# Shaping a minibinder interface on glucokinase

The target, glucokinase from Betaproteobacteria: MSALVPHAGGWRALAGEGGHTSFAPANEREIGIWRYASARFGHVSHERLLSGSGLSLLHRALCALDGAEEAGLAPAEVSARGLSGADARCREALEIFCALLGSAAGNLALTLGARGGVYIGGGIVPRLSGFFEQSPFRRRFEDKGRMSAYLADIPVYLITSAYPALPGVAAHLADHLAPRSDPAPVAAPTHPRGGTAGDMHA

The starting minibinder, 78 residues long: MPRGVVVVPFENGVLIMLVDDEEEERLLERIVRELAEKTGLSEEEALSELFRELAKRGLLWRWKRGEPFYEVPPEEEQ

Here is the predicted structure of the unmutated complex.
Amino acid sequence: MSALVPHAGGWRALAGEGGHTSFAPANEREIGIWRYASARFGHVSHERLLSGSGLSLLHRALCALDGAEEAGLAPAEVSARGLSGADARCREALEIFCALLGSAAGNLALTLGARGGVYIGGGIVPRLSGFFEQSPFRRRFEDKGRMSAYLADIPVYLITSAYPALPGVAAHLADHLAPRSDPAPVAAPTHPRGGTAGDMHA
Amino acid sequence: MPRGVVVVPFENGVLIMLVDDEEEERLLERIVRELAEKTGLSEEEALSELFRELAKRGLLWRWKRGEPFYEVPPEEEQ
């Protein structure tokens, strides 16, 4: 079901029927994938397909549709072979992955009114960052009928930093934004705000 | 445990994290929470500031119709 995880009170499922998001195939190839996944899981949601294991599932589905034997490729192998062009089916799996991600991201932007942007991260994203431009992602993001013009103005951001680098960025930011001495006495000295960057929100 | 997608609305944007395990989800939650606590910001504001900082470091690629896909931080007025 949905990976819209309510977590520790600070993270919650979106409004509505949280796990209600269905994979909506846009063409015959995607319909075949839906049938493949539905036969195995009963309900097919975007969340099941939009992960590293989802990429492997897409590749397995394409093998089945083509009558080929699957090798049980790990997500990293599917992406590597697809990006290099060494394996056309791995490449197609990447294209479909980006198309489905685009479609899901567009739906979320509409649902949430996210005019300020859609930010996409995850372990797989840095690996794919150069591929997104040539993929169907943006077309599928915007392809929402009469709302297409609305989505055309919404930026999409890819977080190209690996997950392990994020703590360091956050720690540095905290030092630059930390209250000086007005908040509760927390003990540790703070550094002066660094850099010559422009205005910071106060 | 199933891997999937974490969706975090914030201010006027949304974060979509493609996660492969709970450790990745917990790391992000911890980062945002700790940033918020240290700065006095809400978690939504902390996320916005994190993305602004990532942009300053060239760690966000921005894409909008009619623009090339590029790695350019937003410019700030002085």

In the starting model, the binder's strand 2 paired with the target backbone from G117 to G121, and its strand 3 ran along target V156 to T160. Binder strand 1 lay across target W11, L108 and L112, while the binder's two helices covered a mostly nonpolar target stretch from Y163 to L177.

All structures and effects described here came from comparing computed predictions, and none was measured. Substitutions always refer to the binder, and each design was built from and compared with the best one so far, called the working design.

## Strand 1 and the binder's N-terminal end

Given V5K+T39L, predicted binding dropped. In strand 1, binder V5 had rested against target E47 and L50, whereas the lysine met target G19 and the binder sat differently. In helix 1, L39 kept the threonine's partners, target A174 and L177. The long, charged lysine was therefore the likelier cause, although the pair did not isolate it.

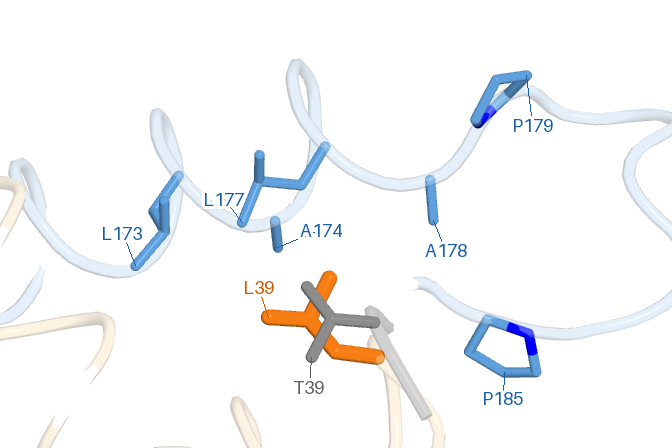
T39L near target L173, A174 and L177, with the old side chain gray, the new one orange and target residues blue. The close-ups each come from a single predicted structure, whose polar contacts are dashed; only those that persist from model to model count as bonds in the text.

When G4P was introduced, the computed verdict was impaired binding. The loop glycine had only grazed target E47, L50 and S51, and proline made no lasting contact. The binder moved, and its P9 left target L14 and L112. Proline allows far fewer backbone conformations than glycine and may have redirected the start of strand 1.

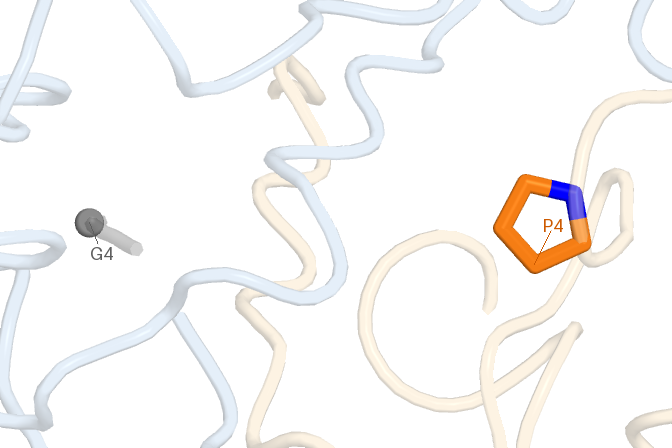
G4P, with the old binder laid onto the new pose and no target residue near enough to draw.

V7L+E24A left the binder holding the target far less tightly in the prediction. Binder position 7 exchanged target L108 for L4 and W11, and alanine in helix 1 lost the glutamate's contact with target Y163. As the binder repositioned, its V8 and P9 also lost their partners. Either extra bulk in the strand or lost reach from the helix could have been responsible.

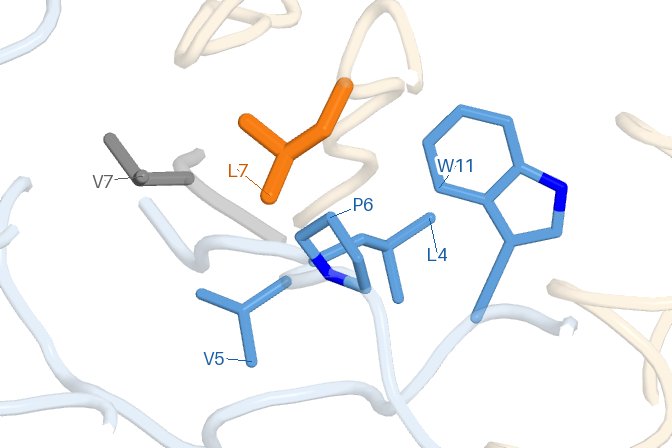
V7L near target L4, V5, P6 and W11, with the old binder laid onto the new pose.

The modelled effect of P9M+F10V on target engagement was a large reduction. Methionine kept target L112 but traded L14 for L4, and the binder settled differently. Binder F10 had leaned on target Y119, which the shorter valine no longer held. Losing that aromatic pairing plausibly mattered, as might losing the stiffness of proline.

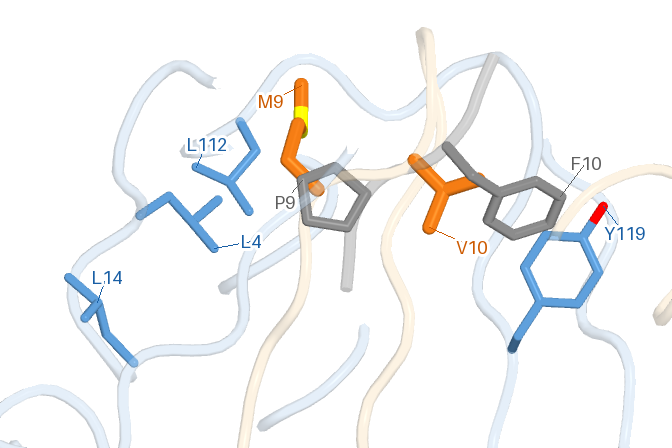
P9M+F10V with target L4, L14, L112 and Y119.

Next to the working design, still the starting sequence, the V5H variant was predicted to bind far worse. Histidine gave up target E47 and L50 for a backbone hydrogen bond with target S2, and in the displaced binder P9 lost target L14 and L112. Both larger, more polar residues tried at position 5 thus accompanied a rearrangement, suggesting that valine helped seat the strand.

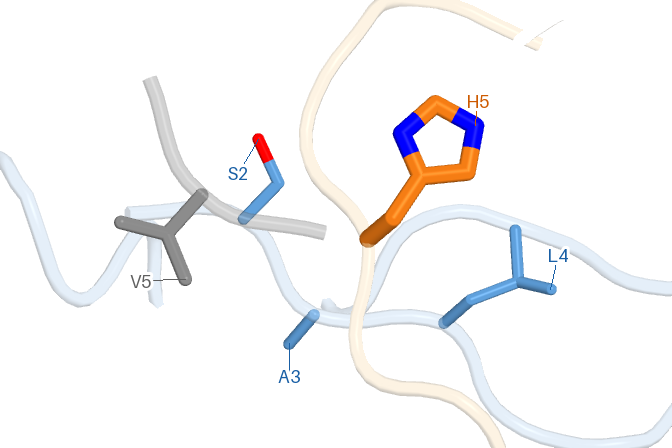
V5H beside target S2, A3 and L4, with the old binder laid onto the new pose.

## Strand 2 and the loop before strand 3

When it came to G13S, predicted binding got better. The glycine at the start of strand 2 had only brushed target A114 and G117. Serine formed a hydrogen bond to the backbone of target G117 and nestled against Y119, while binder L18 gained target L50. A small hydroxyl side chain apparently suited this spot, where it could satisfy a backbone group without crowding the paired strands. G13S was carried forward.

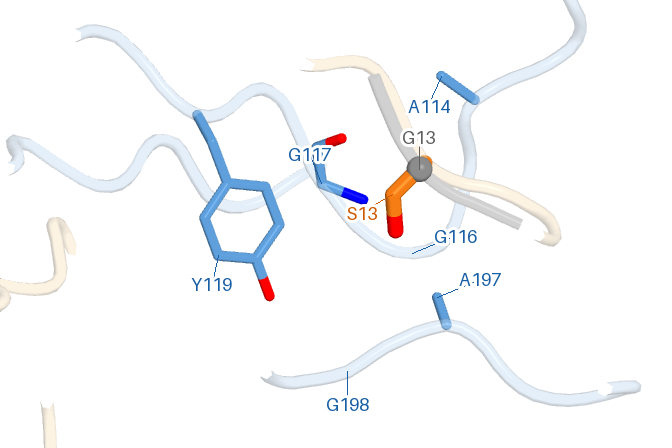
G13S among target A114, G116, G117 and Y119.

With M17L+L59I, computed binding fell steeply. Leucine at binder position 17 retained target G121 and Y163. Isoleucine at 59, however, lost the backbone hydrogen bonding to target T160 and the contact with S161, meeting target Y119 instead as the binder moved. Branching close to the backbone may have distorted this loop, though M17L could have contributed.

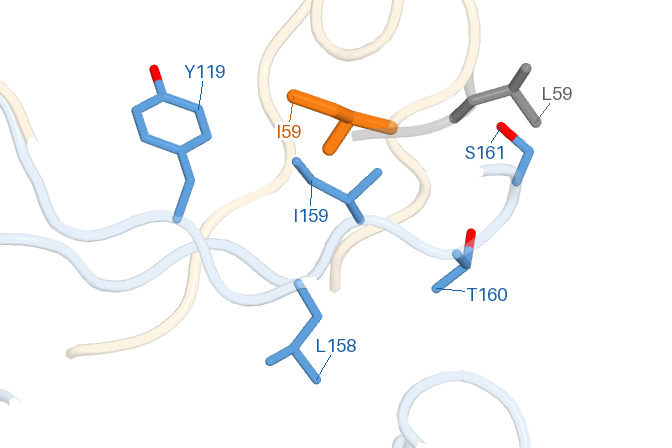
L59I with target Y119, I159, T160 and S161.

## The binder's helices

Introducing E34I brought a verdict of essentially no change in predicted binding. Neither glutamate nor isoleucine at this helix 1 position held on to the target, so the added nonpolar surface presumably had nothing to cover. The working design kept G13S alone.

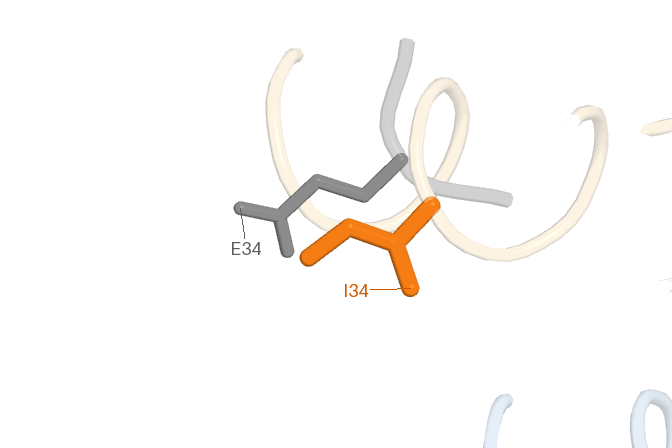
E34I, with no target residue close enough to draw.

A46F left the binder, by prediction, bound about as tightly as before. Alanine in helix 2 had lacked a stable partner, whereas phenylalanine reached target A170, L173 and A174. Meanwhile binder L35 exchanged target L173 for A170 and A171, and binder L18 lost target L101. The ring seemed to redistribute hydrophobic contact with little net benefit, and it was not retained.

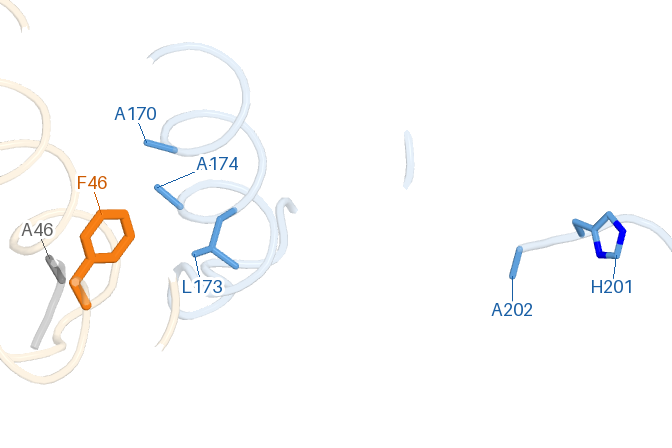
A46F against target A170, L173 and A174.

Modelled target engagement with L47P was comparable to that of the working design. Neither residue engaged the target consistently in this comparison, although the binder changed position and its L54 gained target I159. Proline usually strains a helix, and the contacts did not explain why it was tolerated. Leucine stayed.

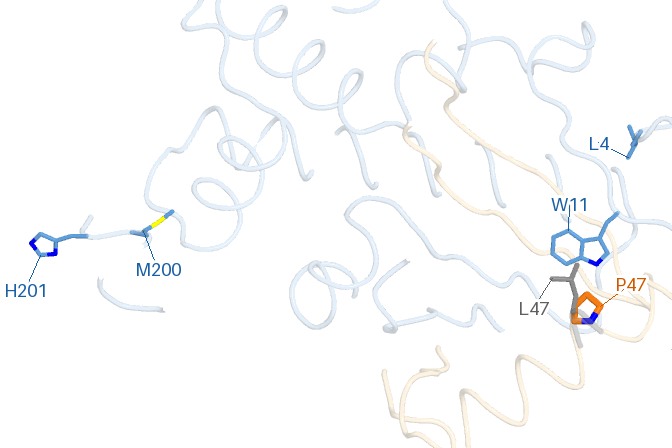
L47P with target L4, W11, M200 and H201.

Beside the working design, the E29R variant was expected to bind about equally well. Both side chains lay against target W11, probably through their nonpolar stems. Arginine also brought a positive charge near target R12, without an evident net penalty. It was not adopted.

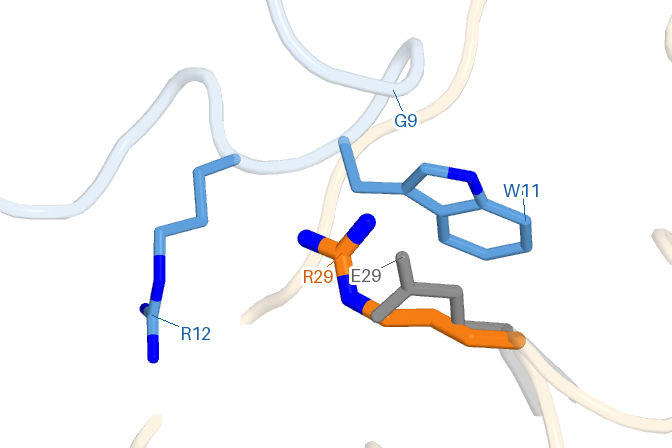
E29R near target G9, W11 and R12.

As for L50V+R52M, predicted binding got much worse. Binder L50 had sat against target A170, but the smaller valine met L173, and position 52 stayed clear of the target with either residue. The binder shifted, parting its V8 from target W11 and its P9 from target L14. Leucine's reach may have helped position helix 2, although neither substitution was examined alone.

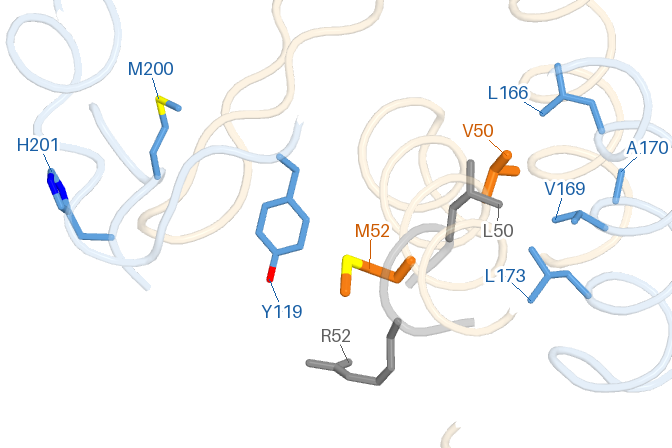
L50V+R52M with target L166, V169, A170 and L173.

## Strand 1 and the loops

Given F10K+E75D, modelled binding dropped sharply. Lysine abandoned the phenylalanine's partner, target Y119, and merely skimmed target P6. Binder position 75 had no regular partner before or after. The binder rearranged, its V5 losing target L50 and its V6 losing target W11. Together with P9M+F10V, this suggested a need for the ring at position 10, although both designs carried another substitution.

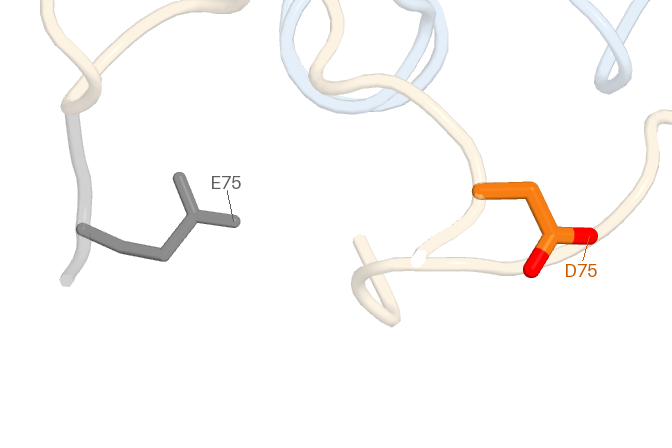
E75D, with the old binder laid onto the new pose and no target residue within drawing range.

When D20E+L59E was introduced, the computed verdict was improved binding. Binder E20 lost the aspartate's hydrogen bond to the backbone of target G52 and made only glancing contact. Binder E59 preserved the backbone bonding with target T160 and added a hydrogen bond to S161, while binder L18 gained target V125.

Like leucine and unlike isoleucine, glutamate is unbranched at its first side-chain carbon, and it can also accept a hydrogen bond from serine. That made L59E an appealing explanation, but the gain belonged to the pair. Both joined G13S in the working design.

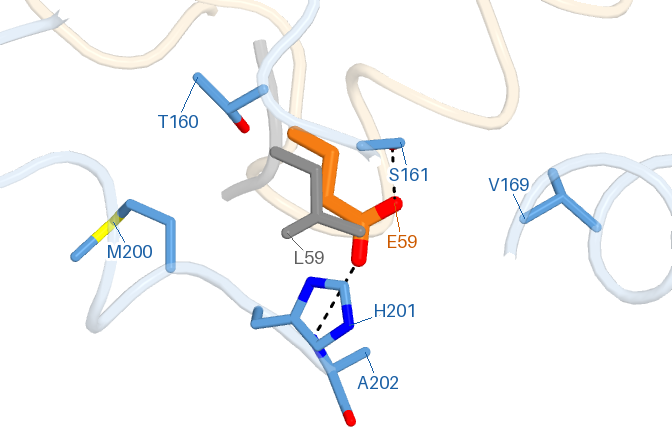
L59E beside target T160, S161 and V169.

## Helix 1, strand 2 and the C-terminal loop

L27E+F69L left predicted binding about as tight as in the new working design. Binder L27 had rested on target P167, which glutamate scarcely reached. Leucine at binder position 69 lost target S129 but kept E133 and L158, adding a backbone hydrogen bond with E133. Losses and gains may have balanced, and the pair was set aside.

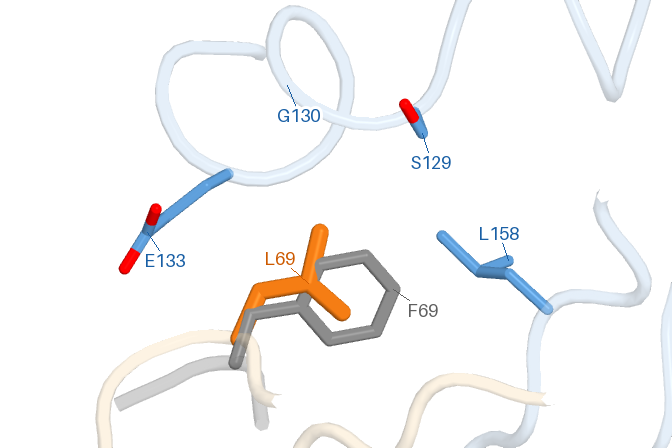
F69L with target S129, G130, E133 and L158.

The computed effect of R30E on target engagement was negligible. Neither side chain had a lasting target partner, and no other contacts changed. This charge reversal in helix 1 apparently lay outside the interface, and it was not kept.

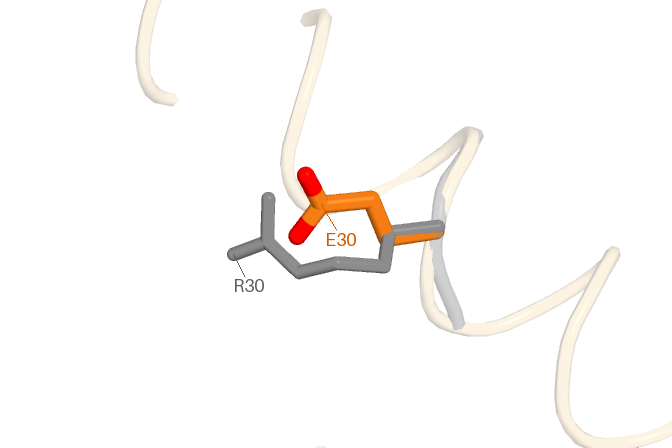
R30E, with no target residue near enough to show.

Compared with the working design, the I16L+F69L variant was predicted to bind about as well. Binder L16 kept the backbone pairing with target Y119 and G121 and the contacts with A105 and L108, trading target V118 for L101. Binder L69 retained target L158 and formed a backbone hydrogen bond with E133, but no longer lay against S129 or E133. Both positions seemed to accept another hydrophobic shape, though neither substitution was carried forward.

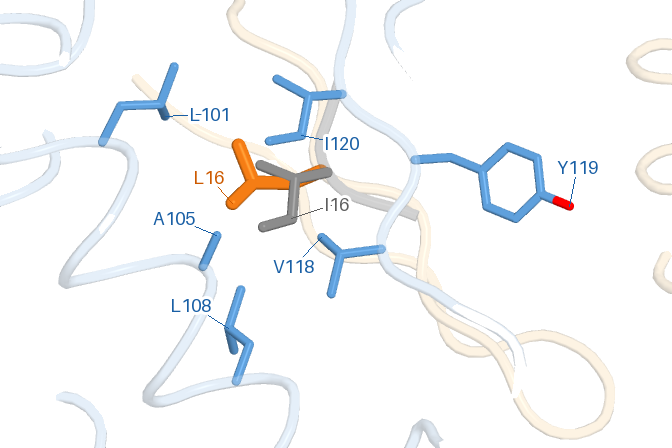
I16L among target L101, A105, L108 and V118.

When it came to E29S+E34I, modelled binding stayed about where it was. Serine still touched target W11, binder position 34 again found no partner, and binder F69 lost target S129. With glutamate, arginine and serine faring alike, charge at binder position 29 appeared to matter little. The working design was unchanged.

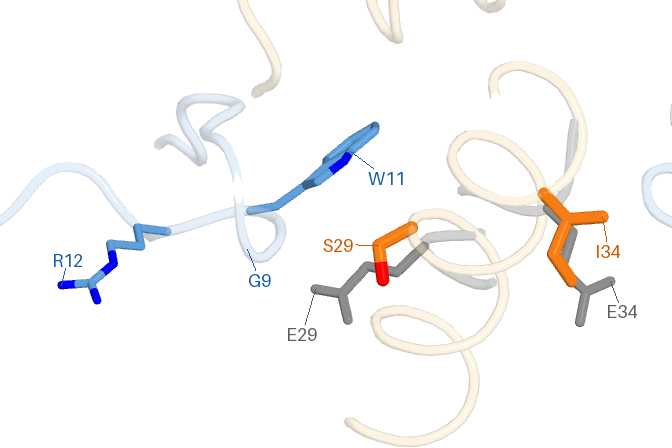
E29S+E34I with target G9, W11 and R12.

## The interface as a whole

The best design overall carried G13S+D20E+L59E. It was predicted to bind better than the start, and its interface was modelled with confidence.

Its sequence: MPRGVVVVPFENSVLIMLVEDEEEERLLERIVRELAEKTGLSEEEALSELFRELAKRGELWRWKRGEPFYEVPPEEEQ

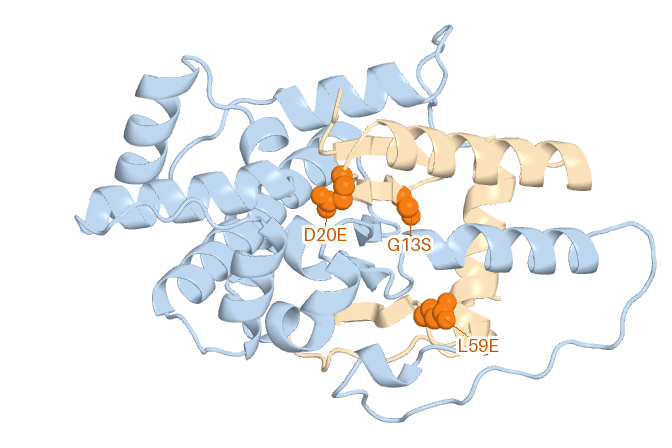
The whole final complex, with the target pale blue, the binder pale orange and side chains that differ from the start as orange spheres.

The predictions favored a binder that paired backbones with the target along two strands. In strand 2, hydrophobic binder V14, I16 and L18 covered target residues including L112, L108 and F97, and a small hydrogen-bonding serine at 13 did better than glycine. In strand 3, binder W61 and W63 paired with target L158 and V156, with W63 also lying against target F132 and F137, though neither tryptophan was varied. At binder position 59, the models favored keeping the backbone bonded to target T160, and glutamate, tried together with D20E, added a polar link to target S161.

Around this core, the predictions favored keeping compact valines at binder positions 5 and 7, proline at 9, an aromatic ring at 10 against target Y119, and leucine at 50 against target A170. Apart from position 5, those preferences rested on paired substitutions. Binder positions 16, 27, 29, 30, 34, 46, 47 and 69 tolerated the alternatives tried without a clear gain. The changes to avoid, by these models, were proline at binder position 4, bulky polar residues at 5, and substitutions that pulled strand 1 off its nonpolar seat or broke the backbone pairing with target T160.